# Designing a minibinder for A-type ATP synthase subunit F

Our target is A-type ATP synthase subunit F.

Target sequence: MEFGVIGDEQFVMGFKLLGIKKSKQIANNQEFEDYLIDMFKDKDVGIIIIQPEYYKNLSSKTKLKVDTSLKPTVIVLGEKLSDILRDKIKHVIGVDLWGN

Starting binder: SEELRERFIRRLSEILREAAEFDEKHDGGGVKDEKDIEEYFSILRRLRDSFQEIVEEADIEDAIFFIELIAYVLQLLRNNGLFKRYKEEQNQ

This is the structural model for those sequences.
């Protein structure tokens, strides 16, 4: 099972360095939706990583598919860590990296 | 799965700590000293190795749990020039 990533250059470049091979750099919202639909057809991809600004501009049909798909599972990644993850990290390493 | 989550969250949290300290030390300035560039690449390599282990050992639910943290570390370390240089060195 593989990861896919679709987004702007900066977002995609980092994941490519980690070894994600199924990446697509896009320039606009129409490209994004087209590449996302194509990536849904790739049976090897189990997880698709996307950015919130492109997610919110998806057509209603595609947004529903993103929201309900189990395989592939679509993860919308913002810039902030969830409070649950922050709390877990503080517990594990004993340090609050965010100043709390 | 809980044991696996604890192991990877600890490892990724330590990498995050190093990345945050590196980012603060350089405060948005250029990373030019060879020693600092080597430190930067060391952090990236460990993040990559951890991601690859997660892909091999974790199921989808655990991988989703960790990808947010991995993405956050990438954001702290983002430097397009150094990313390109790192990519060139990976091919050796």

All the structures and binding outcomes here come from computation, and none from measurement.

## 1. R78I

We begin with R78I, in the binder's third helix, which is predicted to be harmful. Isoleucine keeps arginine's contact with target Q10 and adds G14. However, binder I67 loses target F15 and L77, and binder Q75 loses target E79, so the cost may lie farther along the helix.

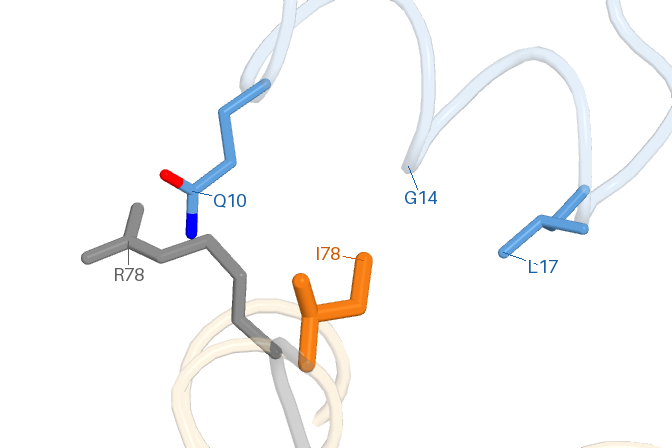
R78I near target Q10, G14 and L17, with the old side chain gray, the new one orange and target residues blue. Dashes in these pictures mark polar contacts in a single prediction; the text counts only contacts that most of the models share.

## 2. A71L and F83A

Together, A71L and F83A are predicted to be very harmful. In helix 3, alanine only grazes target F15 and L77, while leucine presses against both and F11. In helix 4, removing the ring gives up target M13 and G14, leaving L17. Crowding at one site or lost coverage at the other could be responsible.

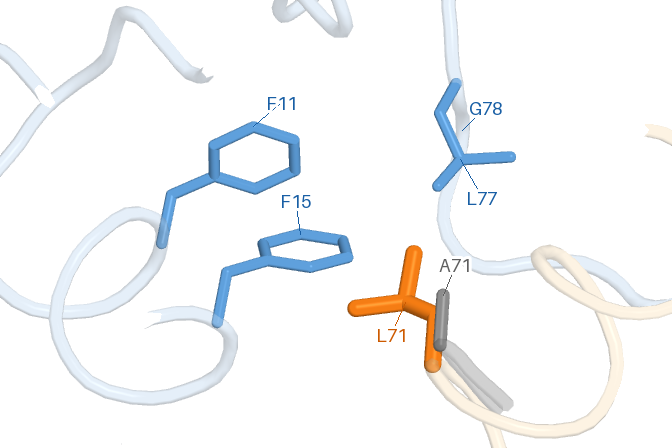
A71L with target F11, F15, L77 and G78.

## 3. E14A, L47Q and Y86F

The combination of E14A, L47Q and Y86F is predicted to do great harm. In the baseline, these positions in helices 1, 2 and 4 brush target I93, pack against L18 and rest on L17, respectively. The mutant has no reliable bound model. A polar glutamine facing leucine is a plausible problem, but we cannot isolate it.

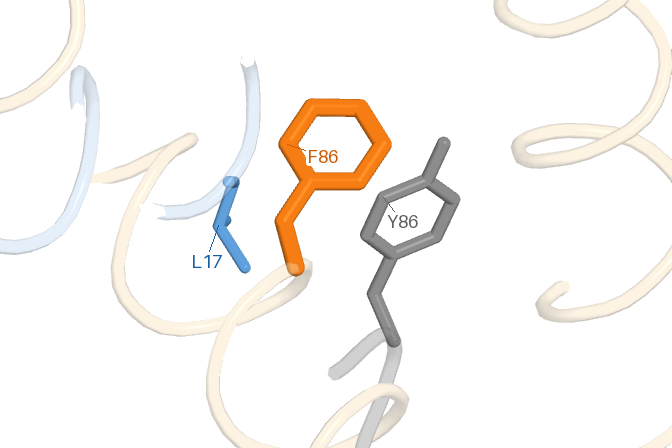
Y86F near target L17, with the mutant overlaid on the earlier design's pose.

## 4. F51Y

F51Y, in helix 2, is predicted to be harmful. Both rings sit against target F3, L18 and I20, so this oily patch may simply have no use for a hydroxyl. Elsewhere, binder I67 loses target I75.

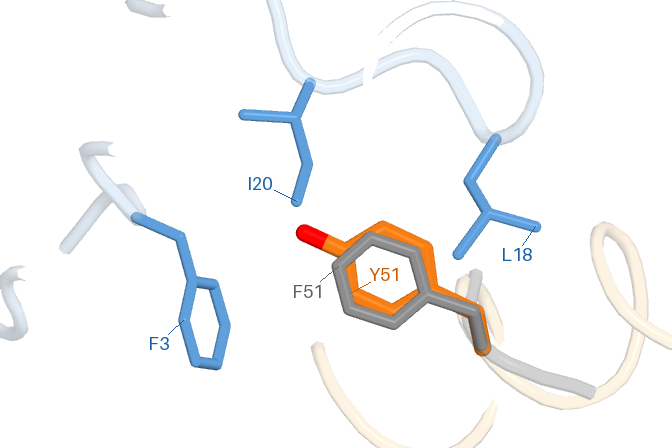
F51Y among target F3, L18 and I20.

## 5. E6D and R48W

For E6D with R48W, the prediction is severe harm. Binder E6, in helix 1, has no consistent partner, while R48, in helix 2, lies against target L18. The mutant cannot be placed with confidence, so new contacts offer no explanation. Tryptophan may fit poorly, and aspartate generally favors helices less than glutamate.

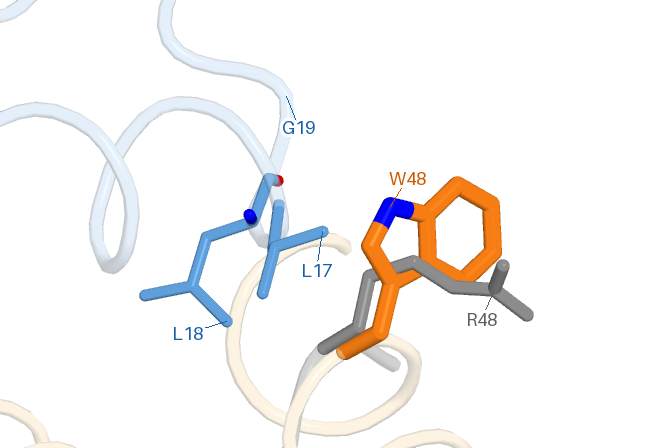
R48W near target L17, L18 and G19.

## 6. Y72W

On its own, Y72W is predicted to be very harmful. This helix 3 tyrosine packs against target L81 and W98 and hydrogen-bonds to W98. Tryptophan keeps only the W98 packing, and binder Q75 slips off target E79. Tyrosine's shape and hydroxyl both appear to matter.

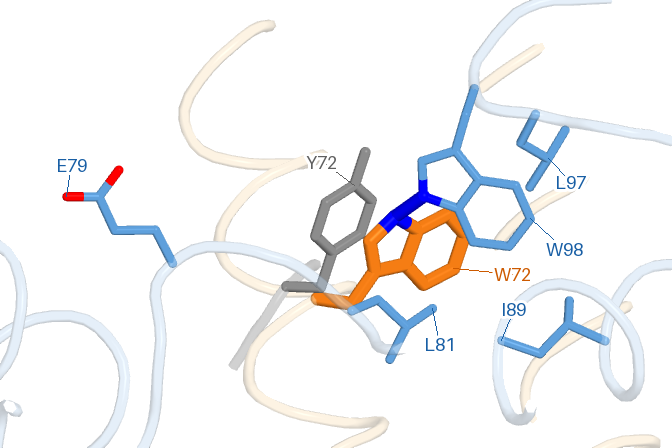
Y72W with target E79, L81, I89, L97 and W98.

## 7. A71G

A71G is predicted to be helpful, and it becomes our baseline. Like alanine, glycine hardly meets target F15 and L77, and binder I67 actually loses both. The contacts do not explain the gain, though a smaller residue may let helix 3 settle more comfortably.

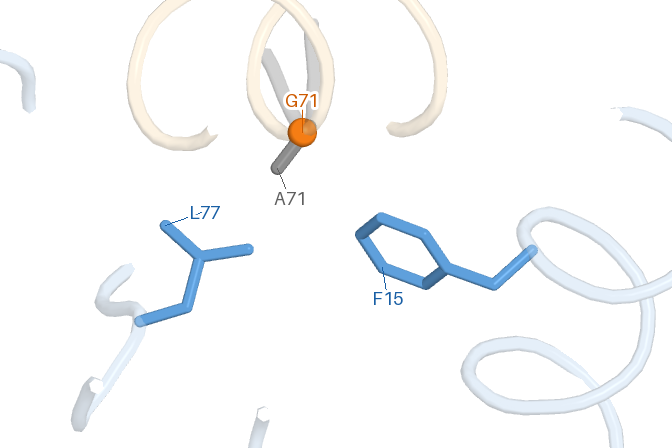
A71G beside target F15 and L77.

## 8. L16I and L74W

Pairing L16I with L74W is predicted to be strongly harmful. In helix 1, leucine reaches target I89, L97 and W98, whereas isoleucine reaches only L97. In helix 3, tryptophan keeps target G14 but trades F15 and L18 for L17. Both replacements are hydrophobic, which suggests that shape matters too.

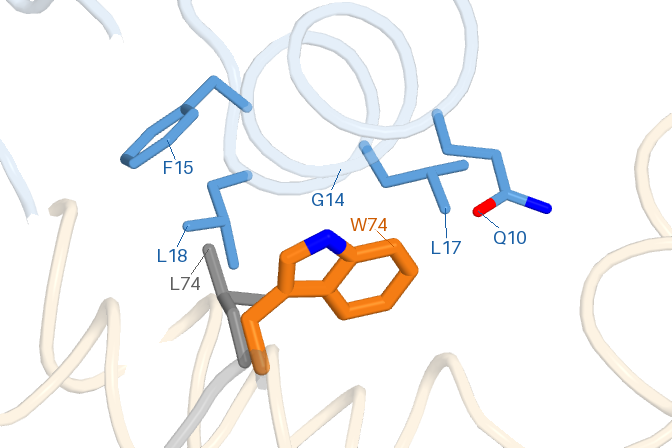
L74W with target Q10, G14, F15, L17 and L18.

## 9. I60V, F65E and F83Y

As a group, I60V, F65E and F83Y are predicted to be helpful, and all join the baseline. In helix 3, valine keeps target M1 and I47 and adds T73. Glutamate replaces phenylalanine's packing on target L85 and K88 with a salt bridge to K88. In helix 4, tyrosine still covers target M13, G14 and L17. The charge pair is an appealing explanation, but it is never tested alone.

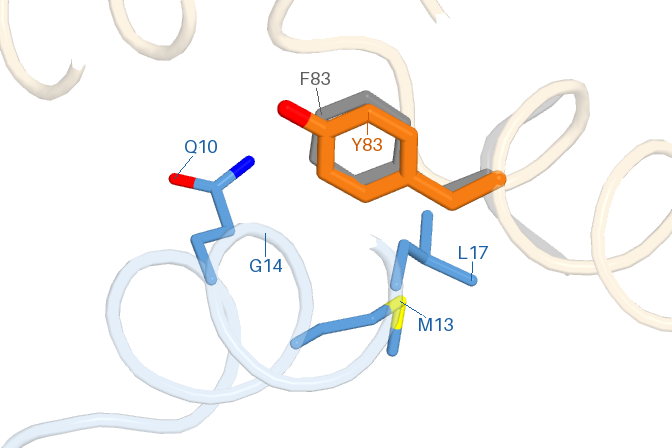
F83Y against target Q10, M13, G14 and L17.

## 10. L69M, G71F and Q75H

Changing helix 3 with L69M, G71F and Q75H is predicted to be harmful. Methionine preserves contact with target L85 and I89. Phenylalanine, where glycine made little contact, meets target F11, F15, L77, G78 and E79. Histidine stays on target E79 but loses glutamine's hydrogen bond to its backbone. Binder L16 also loses target I89 and L97, so bulk at 71 may displace packing elsewhere.

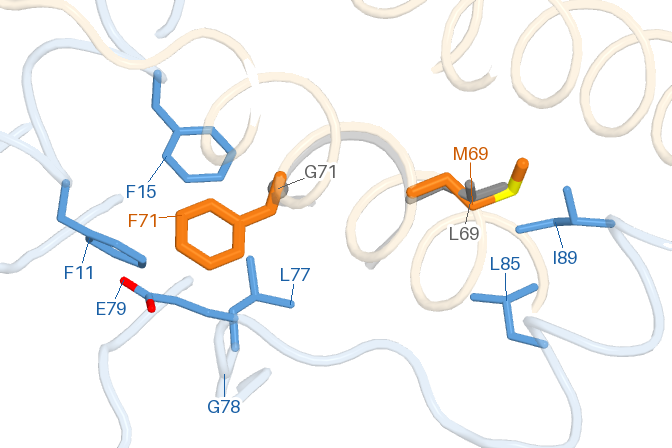
G71F and L69M with target F11, F15, L77, G78, E79, L85 and I89.

## 11. Y72K and K87E

Next come Y72K and K87E, a pair predicted to be harmful. Lysine at 72 stays against target W98 and hydrogen-bonds to the L97 backbone, but forfeits L81 and the W98 hydrogen bond. Glutamate at 87, in helix 4, keeps target L17 and removes a like-charge encounter with target K16. Losing the tyrosine probably outweighs any such relief.

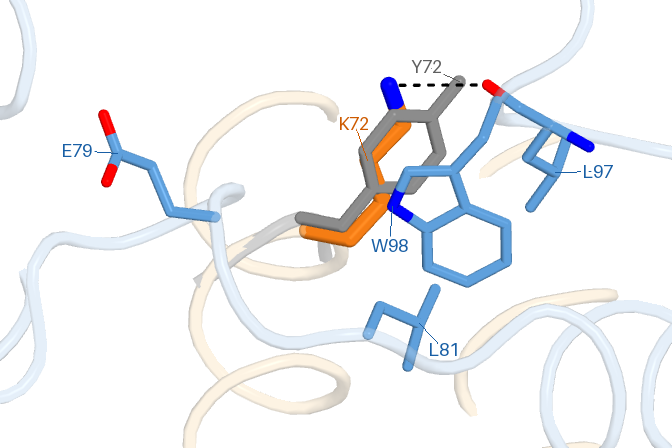
Y72K near target E79, L81, L97 and W98.

## 12. R48L and A58L

Large harm is predicted for R48L with A58L. Leucine at 48 packs against target L18, as arginine does. Position 58, in the loop after helix 2, goes from skimming target M1 to having no steady partner. Binder N80 loses target Q10 and binder K87 loses target L17, but these changes hardly explain so large a drop.

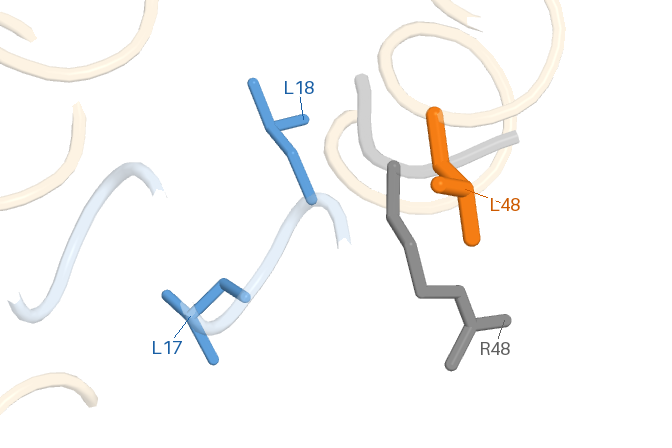
R48L beside target L17 and L18.

## 13. L16Q and R78N

L16Q plus R78N is predicted to be very harmful. Asparagine keeps arginine's contact with target Q10. Glutamine, like isoleucine earlier, holds target L97 but loses I89 and W98. That repeated loss suggests leucine is well shaped to span this hydrophobic patch.

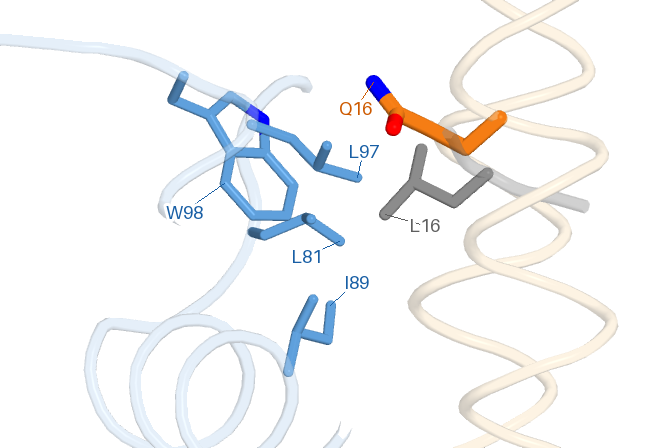
L16Q with target L81, I89, L97 and W98.

## 14. S13L, L47I and L74Y

With S13L, L47I and L74Y, the predicted effect is severely harmful. In the baseline, S13 in helix 1 lightly touches target I89, V92 and I93, L47 meets target L18, and L74 covers target G14, F15 and L18. No dependable complex emerges. A ring at 74 again accompanies a large loss, though any of these mutations could contribute.

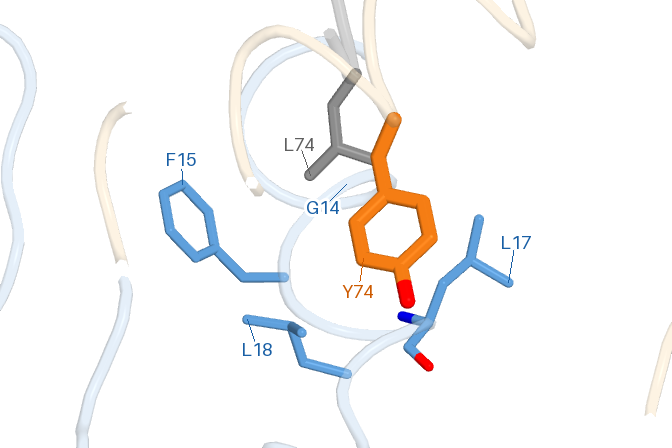
L74Y near target G14, F15, L17 and L18.

## 15. F51Y and V55F

F51Y returns alongside V55F, and this helix 2 pair is predicted to be harmful. Tyrosine adds target G19 to its F3, L18 and I20 contacts. Phenylalanine extends from target F3 to E2, while binder V60 loses target T73. The wider coverage does not offset what may again be a poorly placed hydroxyl.

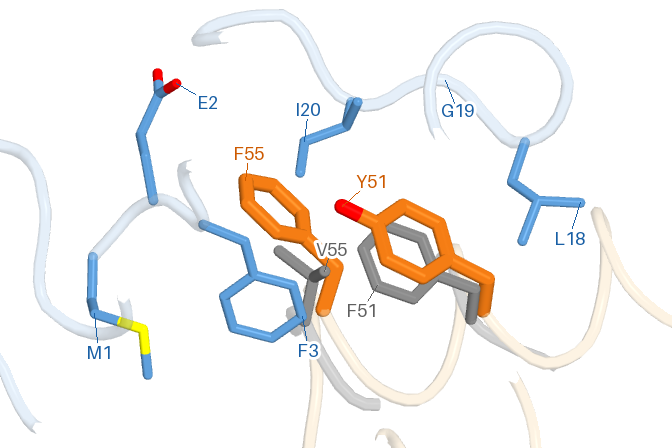
F51Y and V55F with target M1, E2, F3, L18, G19 and I20.

## 16. I67V and N80K

I67V with N80K is predicted to be helpful, and both are kept. In helix 3, valine retains target F3, I49 and I75 and gains L77. Lysine, in the following loop, gives up asparagine's contact with target Q10, which binder R78 also leaves. Binder E65 gains target L85. Valine may seat the helix better, although we cannot separate the two mutations.

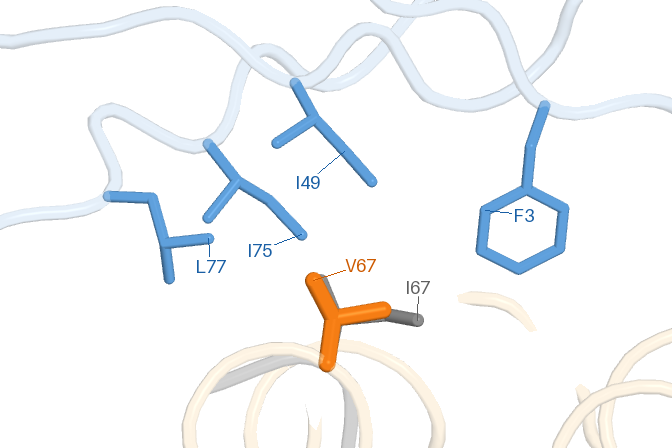
I67V among target F3, I49, I75 and L77.

## What this target wants

That mutant is the best overall, carrying I60V, F65E, I67V, A71G, N80K and F83Y. It is predicted to bind far better than the start, with a confidently modelled interface.

Final binder: SEELRERFIRRLSEILREAAEFDEKHDGGGVKDEKDIEEYFSILRRLRDSFQEIVEEADVEDAIEFVELIGYVLQLLRNKGLYKRYKEEQNQ

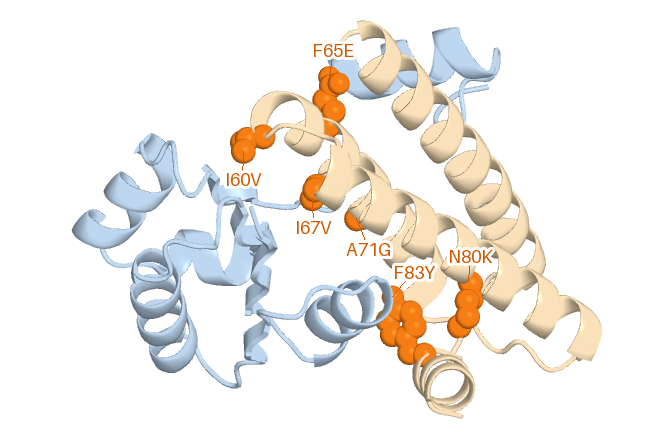
The final complex, with the target pale blue, the binder pale orange and side chains that differ from the start as orange spheres.

The predictions favor a closely fitted, mostly hydrophobic surface. Binder L16 spans target I89, L97 and W98. Binder L47, F51 and L74 gather around target L18, and an aromatic ring at 83 covers target M13, G14 and L17. Along helix 3, compact residues are favored: glycine at 71, supported on its own, and valines at 60 and 67, supported only in combinations.

Polar groups appear most useful where they have partners: binder Y72 with target W98, binder Q75 with the target E79 backbone, and binder E65 with target K88.

The predictions argue against replacing Y72, adding a hydroxyl at 51 or putting isoleucine at 78. More tentatively, because those mutations come in groups, they disfavor bulk at 71, rings at 74, and replacing L16, L47 or R48. On this target, a good fit seems to count for more than a larger side chain.